# Reading an antibody interface with IL0958

The target is UPF0250 protein IL0958 from Idiomarina loihiensis.

Target sequence: MQKTRFDELVDFPCHFTFKVMGVASDSLPDQVVEVLQEHAPGDYSPSVKPSSKGNYHSISVAVRVESQQHIEILYRSLSDIEDVRYVL

Starting antibody Fv, with heavy (HC) and light (LC) chains each numbered sequentially: VH: QVQLVQSGAEVKKPGASVKVSCKASGYSLLVNSMHWVRQAPGQGLEWMGRIRFYDGSTKYAPRLQDRVTMTRDTSTSTVYMELSSLRSEDTAVYYCARREFRSLGYWGQGTTVTVSS VL: DVVMTQSPLSLPVTLGQPASISCKSSQSLLDEFGRNLLNWFQQRPGQSPRRLIYWAYILDSGVPDRFSGSGSGTDFTLKISRVEAEDVGVYYCMQSLQLPLTFGQGTRLEIK

A model of the two together, with the target as the first chain:
């Protein structure tokens, strides 16, 4: 699923919050940050919330993005993490 | 650009083992997993298992778990699949395939393994 | 294990005509986020499989738009709107909801 034409509605650079839904794992937030460092180097403090049943974690992280293509690269790369089930 | 390059064809006798390699380029090793799929001559595709680059953890098809071992070498961006106690029905093309979008997005060129007496 | 059943297994088509391939799963492929985890692959003679479609209907990069996917739950369809000579090969569906990953038997598409 690709994002809509977000670049028509906002000025870049801007902060975009990704919500990453994945299998609960101690290493998942670190894997998310590693993807971010590859494509958007910076200081990150992801917030982690368990799902209602505890089987999944929701990881939210704000990322400074330079363009719609930058958002799309991040979306694809975060979705490539094996334990990730969905990225918003 | 992701590329998966596999080792060359092998001819083995029943009871031997084979180890096939799959070298990845353009690929982040820490967050990705590699799957192995085989195809007997004239037949369909059979999933064999997967290995996660991050920690080397594996999941194998129940039919093969007693005979298959997958390993990785992060320094060379390479995964290995070893199948032991070979039988004639193990004659197949063996593919590595990289996970992407909870699917198999990139495939190696295949390695033909022939098991004959 | 999730059983995947394709039909037809052999599909002779006339160049320029549409083609349709059915894939049925033994259980729903809908995940907790509303995605159908059904994939389509093309294997041309002598080549590795190539992904055409993921999540039932999303075309992979570089795949011609004459290919489309549809369906939901347990019933899925791959369509080629106008078959070309380069489309000859075997087509496989695969579920990726759970391990083991499982494939349909394959559909051989040939030009008659």
């Amino acid at each position: 699923m690709q994002k809509t034409r977000f670049d028509e509605l906002v000025d870049f650079p801007c902060h975009f919050t990704f919500k990453v839904m994945g299998v609960a794992s101690d290493s998942l937030p670190d894997q998310v940050v590693e993807v971010l460092q590859e494509h958007a180097p910076g200081d990150y403090s992801p917030s982690v919330k368990p799902s209602s049943k505890g089987n999944y974690h929701s990881i939210s992280v704000a990322v400074r993005v330079e363009s719609q293509q930058h958002i799309e690269i991040l979306y694809r790369s975060l979705s490539d993490i094996e334990d990730v089930r969905y990225v918003l | 650009q992701v590329q998966l390059v596999q080792s060359g064809a092998e001819v083995k006798k029943p009871g031997a083992s084979v180890k096939v390699s799959c070298k990845a380029s353009g690929y982040s090793l820490l967050v990705n997993s590699m799957h192995w799929v085989r195809q007997a001559p004239g037949q369909g595709l059979e999933w064999m298992g997967r290995i996660r680059f991050y920690d080397g953890s594996t999941k194998y098809a129940p039919r093969l778990q007693d005979r298959v071992t997958m390993t990785r070498d992060t320094s060379t961006s390479t995964v290995y699949m070893e199948l032991s106690s070979l039988r004639s029905e193990d004659t197949a093309v063996y593919y590595c395939a990289r996970r992407e979008f909870r699917s198999l997005g990139y495939w190696g060129q295949g390695t033909t393994v022939t098991v004959s007496s | 294990d999730v059983v995947m059943t394709q039909s037809p297994l052999s599909l002779p088509v006339t160049l320029g005509q549409p083609a349709s391939i059915s894939c049925k799963s033994s259980q729903s492929l809908l995940d907790e986020f509303g995605r159908n985890l059904l994939n389509w692959f093309q294997q041309r003679p002598g080549q590795s499989p190539r992904r055409l479609i993921y999540w039932a209907y999303i075309l992979d990069s570089g795949v011609p738009d004459r290919f489309s996917g549809s369906g939901s739950g347990t019933d899925f369809t791959l369509k080629i709107s106008r078959v070309e000579a380069e489309d000859v090969g075997v087509y496989y569906c695969m579920q990726s909801l759970q391990l083991p990953l499982t494939f349909g038997q394959g559909t051989r598409l040939e030009i008659k």

All structures here are predictions, and every effect on binding is computed from them rather than measured.

## The acidic patches and the strand around R85

What happens with HC L30H/N32H/R99Y? The mutant ranks worse than the starting design, which remains the incumbent. Originally, HC L30 rests against target E34, HC N32 grazes D80, and HC R99 hydrogen-bonds to the target backbone at D80, I81 and E82. Arginine can donate hydrogen bonds in several directions, which tyrosine cannot match. That is a plausible cost, but the mutant cannot be placed reliably on the target, and the histidines may share the blame.

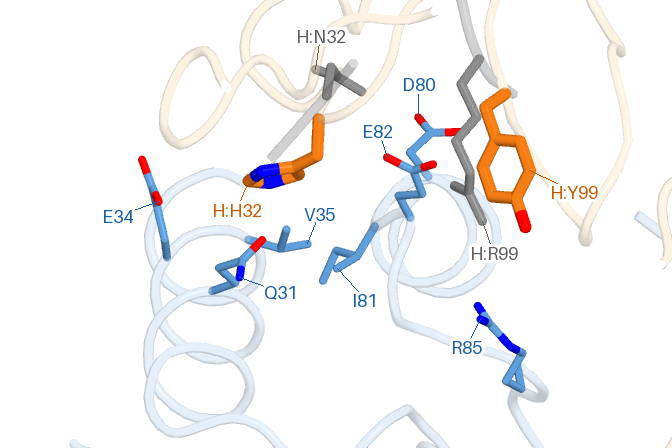
HC R99Y and N32H near target D80, I81 and E82, with old side chains gray, new ones orange and target residues blue. The close-ups each come from a single predicted structure, whose polar contacts are dashed; the text counts only contacts that most of the models share.

What if two glutamates come in, through HC F101E and LC R35E? Computed binding holds about level, and the incumbent stays. HC 101 gives up its packing against target R76 and S79, and LC 35 its hydrogen bond to the R85 backbone. Other contacts shift too, and new hydrogen bonds from HC V31 to target E82 and HC N32 to D80 may offset the losses.

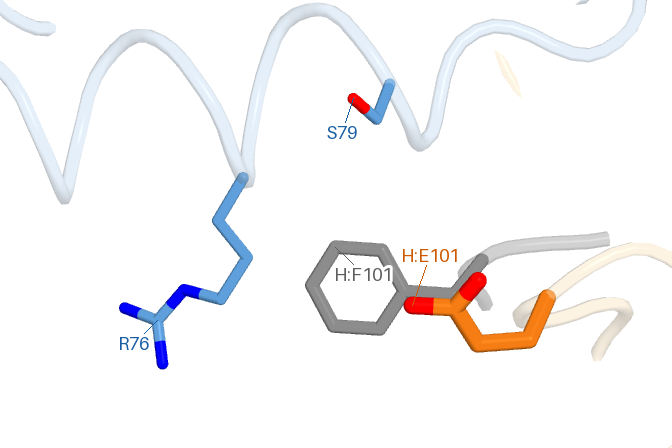
HC F101E beside target R76 and S79.

How does HC L30Y/R50Y fare alongside LC R35Q? It ranks far worse, with no dependable binding geometry. The replaced residues supplied packing against target E34, a salt bridge to E82 and a hydrogen bond to the R85 backbone, respectively. A neutral tyrosine cannot replace the charge of HC R50 beside E82, which may be part of the cost.

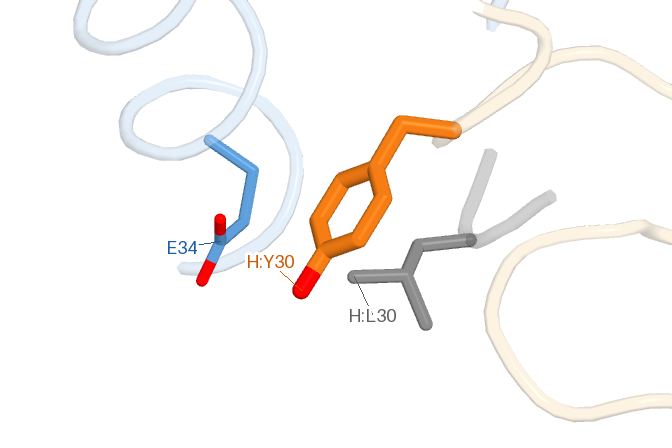
HC L30Y next to target E34.

And HC L30R with LC E32D? This pair is expected to enhance affinity and becomes the incumbent. The shorter LC aspartate keeps the glutamate's hydrogen bond and packing with target Y56, while its backbone adds a hydrogen bond to K53. Neighbouring LC F33 also settles against Y56. HC R30 only brushes target E34, where leucine had packed, so the light chain offers the more visible explanation, although neither edit is tested alone.

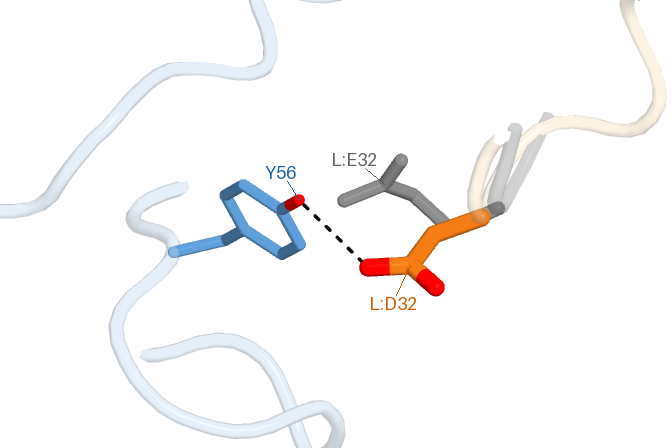
LC E32D beside target Y56.

## The heavy-chain loops along the helices

Does HC V31T/R102L with LC L59R move anything? The ranking is essentially unchanged, and the edits are dropped. HC T31 retains valine's packing with target Q31 and I81, adding V35 and a backbone hydrogen bond with E82. HC L102 still lies against target R85, without the like charge, while LC 59 makes no lasting contact either way. Elsewhere HC R30 gains a salt bridge to E38 and HC R52 loses one to E82, so the changes may cancel.

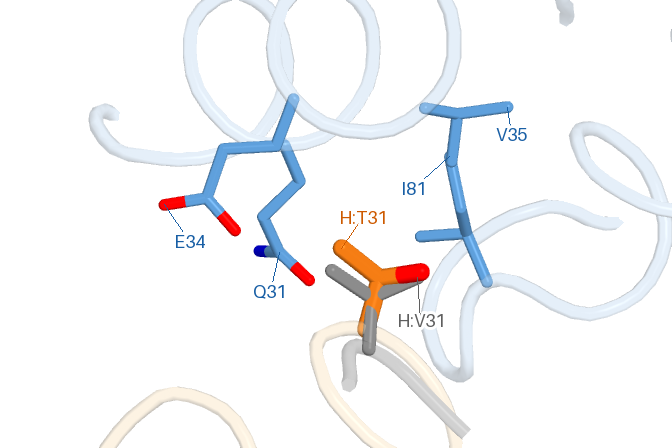
HC V31T among target Q31, E34, V35 and I81.

What would you expect from HC S33R/R50L/Y54A? Computed binding goes down sharply, and no trustworthy complex emerges. In the incumbent, HC S33 sits just within reach of target E82, HC R50 forms a salt bridge with it, and HC Y54 leans on Q31. An arginine at HC 33 apparently cannot make up for removing both the original charge and the aromatic ring, and its bulk may itself be a problem.

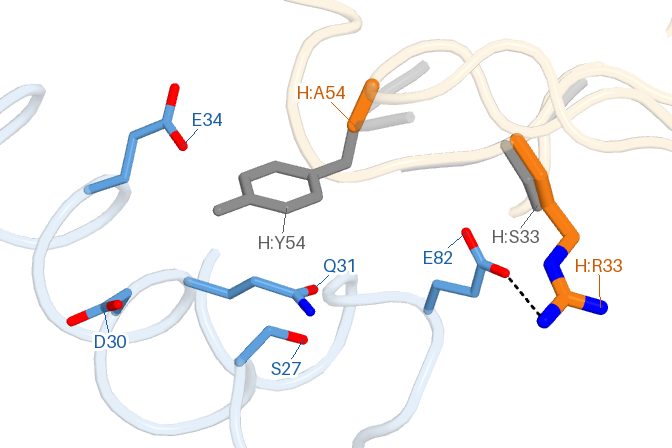
HC Y54A and S33R with target S27, Q31 and E82.

What comes of HC L29T with LC Y54N/I58N? The mutant ranks better, and all three edits carry forward. HC L29 had only a glancing contact with target D80, and threonine has no persistent one. Neither LC position engages the target steadily before or after. Each edit puts in a smaller, more polar side chain, but these contacts do not explain the gain.

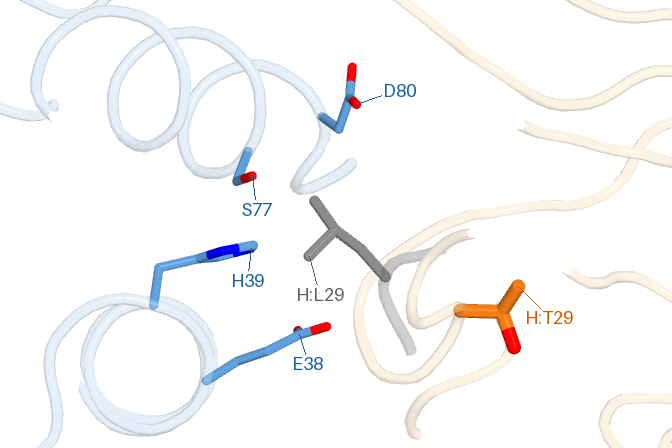
HC L29T with target E38, H39, S77 and D80.

Suppose LC N54Y restores that tyrosine, together with HC V31T/R102F? The combination is expected to reduce affinity. LC Y54 hydrogen-bonds to the backbone of target M1, and HC F102 takes over arginine's packing against R85. HC T31 gains a backbone hydrogen bond with E82 but lacks valine's contact with E34. HC R30 also loses the packing and salt bridge it has with E34 in the incumbent, so a looser hold on that helix may outweigh the additions.

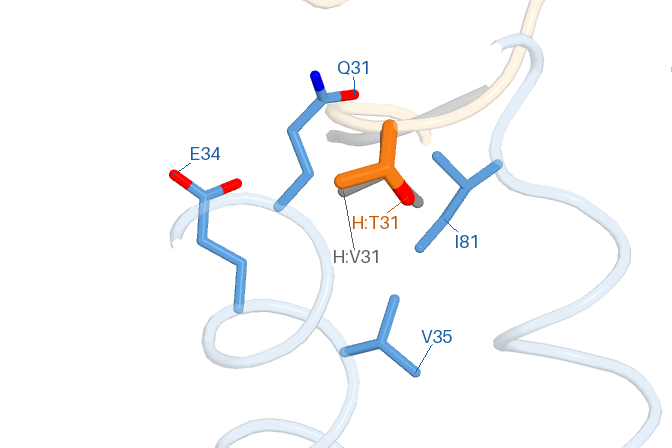
HC V31T facing target Q31, E34, V35 and I81.

Where does HC N32T/R102L land? It ranks slightly worse. HC T32 turns a marginal contact with target D80 into packing and a hydrogen bond to its backbone. HC L102 sheds the positive charge beside target R85, but only skims V84 and R85, whereas arginine lay against R85. An added hydrogen bond need not improve the interface as a whole.

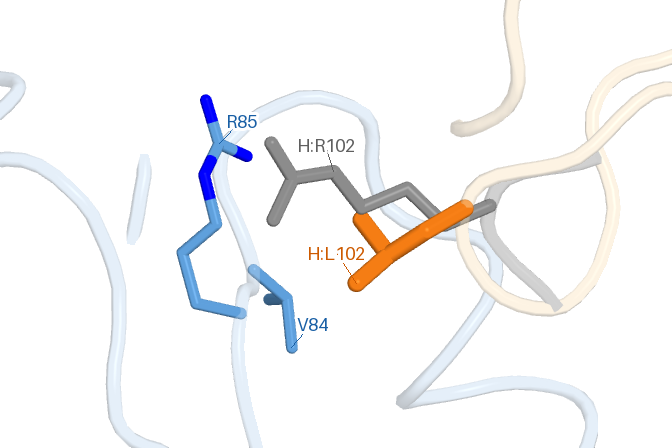
HC R102L near target V84 and R85.

How about HC S28T/T29V/F101M? Computed binding goes down. HC S28 had packed against target E38 and hydrogen-bonded to it through both backbone and side chain, but threonine hardly reaches it. HC V29 adds only faint contacts. HC M101 keeps phenylalanine's packing with target Y75 and R76, trading S79 for a backbone hydrogen bond to D80. The loss at E38 is a reasonable suspect, perhaps because a branched side chain fits poorly at HC 28.

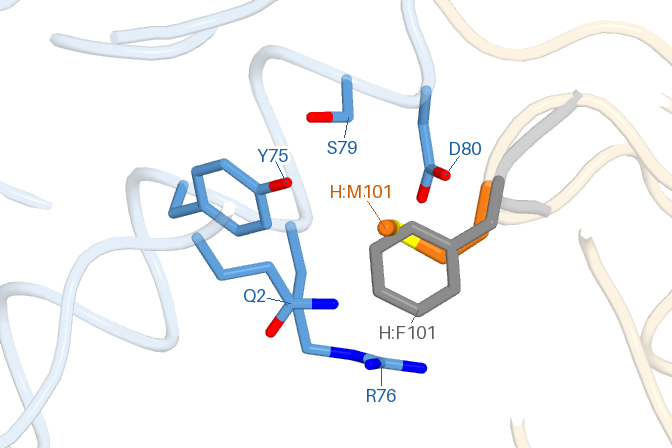
HC F101M alongside target Y75, R76, S79 and D80.

## The E82 loop and its flanks

What does HC S33Y/R52H/E100R do? It ranks worse than the incumbent. HC Y33 packs against target E82 and hydrogen-bonds to it through the backbone, where serine used its side chain. Two salt bridges disappear, however: HC R52 with target D83, and HC E100 with target R76. Histidine is shorter than arginine and mostly neutral, and arginine at HC 100 cannot pair with R76 as an acid does, so poorer charge matching probably contributes.

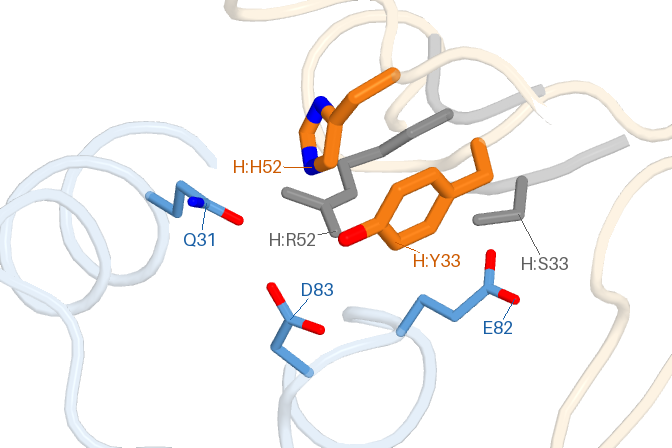
HC R52H and S33Y around target Q31, E82 and D83.

Which way does HC S28G/F101M with LC N54Y go? Computed binding goes up, making this the incumbent. HC G28 loses serine's side-chain contacts but preserves the backbone hydrogen bond to target E38, which threonine had lost. HC M101 packs against R76 alone, where phenylalanine also covered Y75 and S79, and LC Y54 now lightly touches target M1 and R76. The contacts offer no clear reason for the gain. Glycine may let the loop settle more comfortably, but no mutant isolates it.

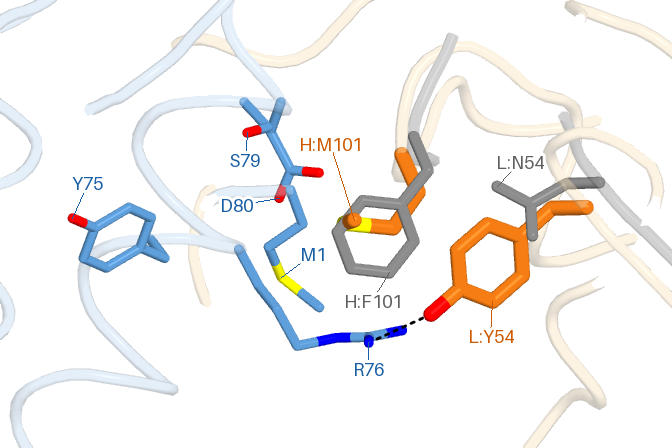
HC F101M and LC N54Y with target M1, Y75, R76 and S79.

What follows from HC Y54T/R99Y plus LC R35Q? These edits are expected to reduce affinity greatly. HC T54 lacks tyrosine's contact with target Q31. HC R99 had hydrogen-bonded along the backbone of target S79, D80 and I81, and its replacement bonds to the E82 backbone instead. HC V31 also comes away from Q31 and I81. Since LC Q35 preserves arginine's contacts with target R85 and Y86, the heavy-chain edits look the likelier cause.

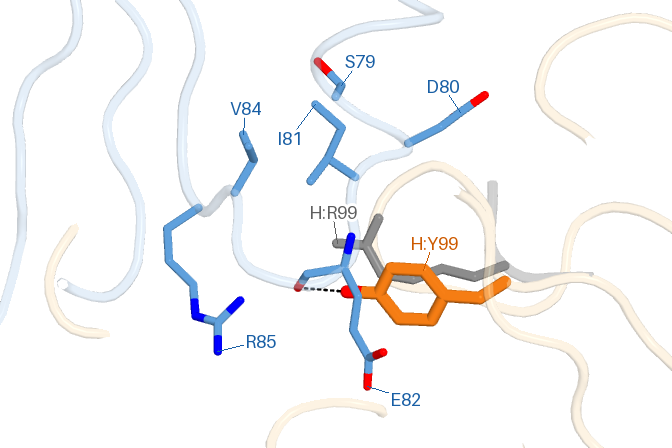
HC R99Y beside target S79, D80, I81 and E82.

How much changes with HC R52K/R102G and LC Y57S? The mutant ranks about level, so the incumbent stands. HC K52 reproduces arginine's packing with target E82 and its salt bridge to D83, suggesting that either long, positive side chain serves. HC G102 gives up both the packing and the like-charge encounter with target R85, possibly an even trade. LC 57 has no stable contact in either form.

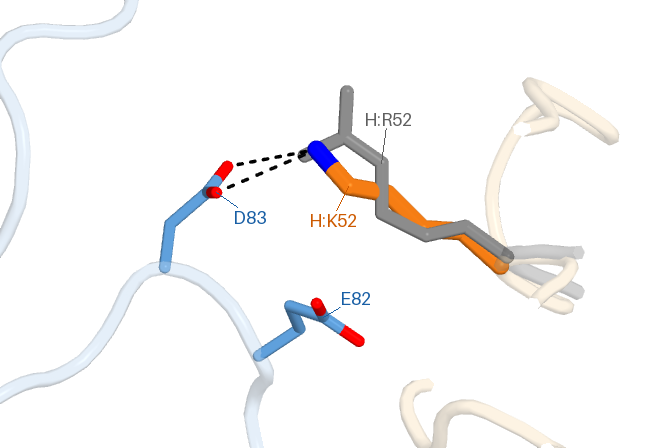
HC R52K next to target E82 and D83.

What about HC R52H/Y54Q with LC D32G? Computed binding goes down steeply, and the antibody's position becomes uncertain. The incumbent uses HC R52 at target E82 and D83, HC Y54 at Q31, and LC D32 at K53 and Y56. Removing a positive charge, a ring and a hydrogen-bonding carboxylate probably weakens several separate footholds at once.

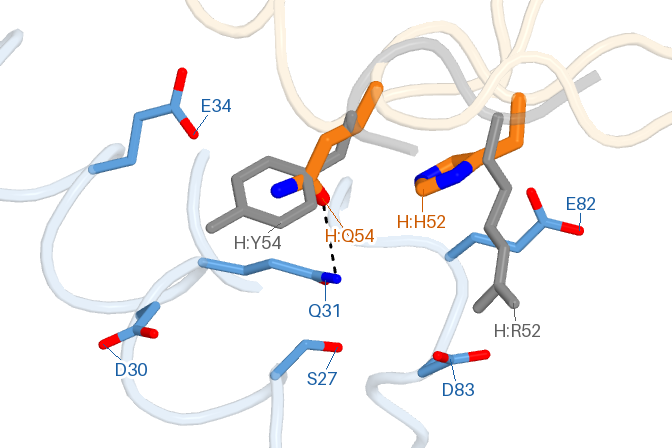
HC Y54Q and R52H with target Q31, E82 and D83.

## The surfaces around V35 and Y86

How does HC V31T/R102F behave on the present incumbent? It ranks worse. HC T31 keeps target Q31 and V35 but exchanges valine's contact with I81 for E34. HC F102 extends the packing at R85 to S79 and V84, yet the salt bridge from HC R30 to E34 and the hydrogen bond from HC S33 to E82 vanish. That salt bridge also broke in the earlier mutant containing this pair, hinting that the two edits together disturb the helix contact.

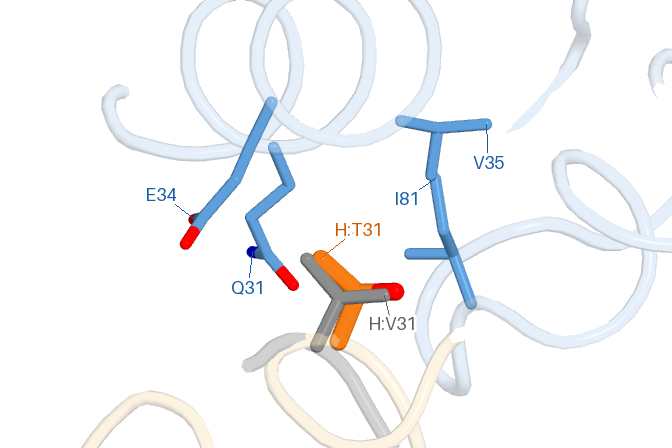
HC V31T shown with target Q31, E34, V35 and I81.

And if HC V31T/R102N comes with LC R35Q? That mutant ranks far worse. HC T31 again trades target I81 for E34, HC N102 leaves R85, and LC Q35 loses the hydrogen bond to the R85 backbone while scarcely reaching Y86. Earlier mutants tolerated losing the contacts of HC 102 or LC 35 separately, so releasing both from this strand may be what costs so much.

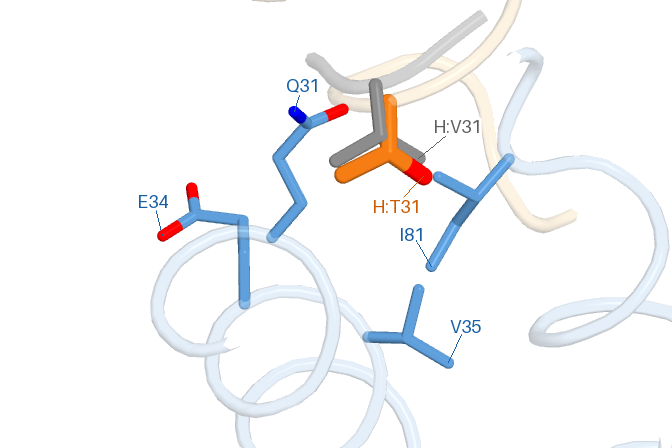
HC V31T in the neighbourhood of target Q31, E34, V35 and I81.

What happens when only the light chain changes, with LC F33Q/R35I? The pair is expected to reduce affinity. The ring of LC F33 had nestled among target M21, K53, Y56, R85 and Y86, of which glutamine retains just M21. Isoleucine at LC 35 has no side-chain donor for the R85 backbone and only grazes Y86. A new salt bridge from LC D32 to target R85 and added heavy-chain hydrogen bonds apparently fail to compensate.

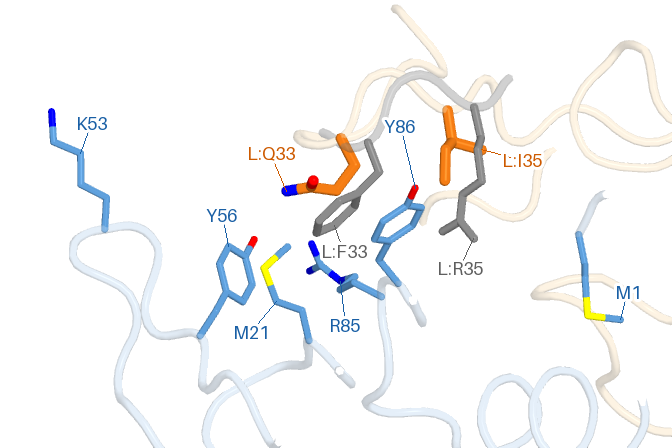
LC F33Q and R35I amid target M21, K53, Y56, R85 and Y86.

Where would you place HC Y27Q/V31K/R98K? Computed binding goes down a long way. HC Q27 loses tyrosine's packing with target H39, and HC K98 fails to keep arginine's salt bridge to D80 despite having the same charge. HC K31 retains V35 but leaves Q31 and I81, forming a salt bridge to E38 and a hydrogen bond to H39. Meanwhile HC G28 loses its own bond to E38. The new polar contacts seem a poor exchange, although the edits cannot be separated.

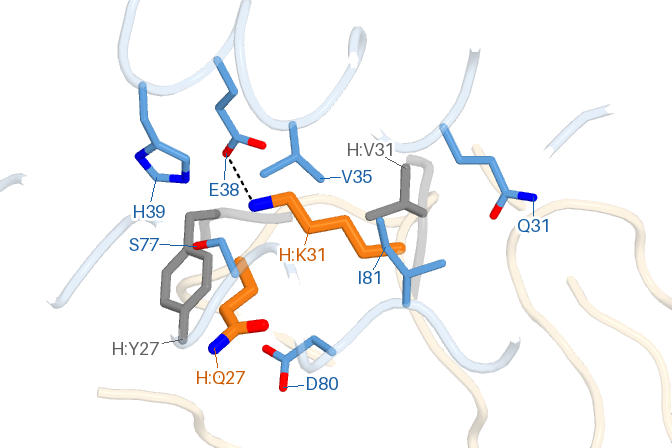
HC V31K and Y27Q near target V35, E38, H39 and I81.

## The whole interface

The best design carries HC S28G/L29T/L30R/F101M and LC E32D/I58N, with LC 54 back at its original tyrosine. It ranks far better than the start, and its interface is predicted with moderate confidence.

Its sequence is: VH: QVQLVQSGAEVKKPGASVKVSCKASGYGTRVNSMHWVRQAPGQGLEWMGRIRFYDGSTKYAPRLQDRVTMTRDTSTSTVYMELSSLRSEDTAVYYCARREMRSLGYWGQGTTVTVSS VL: DVVMTQSPLSLPVTLGQPASISCKSSQSLLDDFGRNLLNWFQQRPGQSPRRLIYWAYNLDSGVPDRFSGSGSGTDFTLKISRVEAEDVGVYYCMQSLQLPLTFGQGTRLEIK

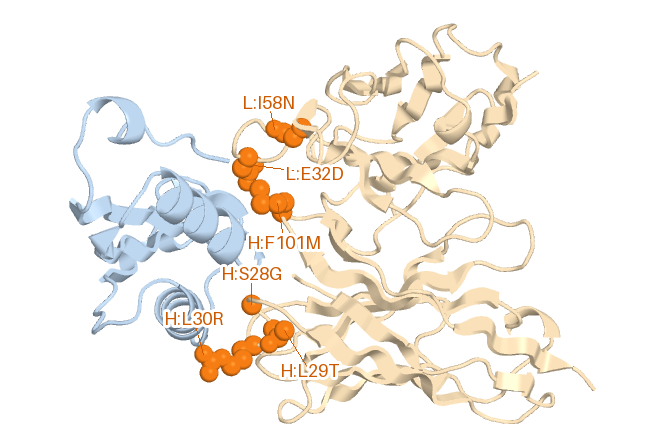
The final complex, with the target pale blue, the binder pale orange and side chains that differ from the start as orange spheres.

So what does this target want? Because edits always come in groups, the preferences are inferred. The predictions favor long, positive side chains around the target's acidic D80, E82 and D83, supplied by HC R98, R50 and R52 respectively, with lysine tolerated at HC 52. HC R99 supplies hydrogen bonds to the adjoining backbone, and small HC S33 supplies one to E82. On the flanks, HC R30 complements target E34 and HC E100 complements R76.

They also favor compact, nonpolar HC V31 against target V35 and I81, aromatic HC Y54 and Y27 against Q31 and H39, and a small residue at HC 28 whose backbone reaches E38. In the light chain, they favor aspartate at LC 32 beside target K53 and Y56, and an aromatic ring at LC 33 against M21, Y56 and Y86. LC R35 is the safer choice beside target R85, though one mutant does without it at no clear cost.

HC 101 and 102 appear more negotiable. The predictions argue against combinations that put tyrosine at HC 99, strip the charge from HC 50 or 52, remove the ring from HC 54 or LC 33, or release target R85 from HC 102 and LC 35 together.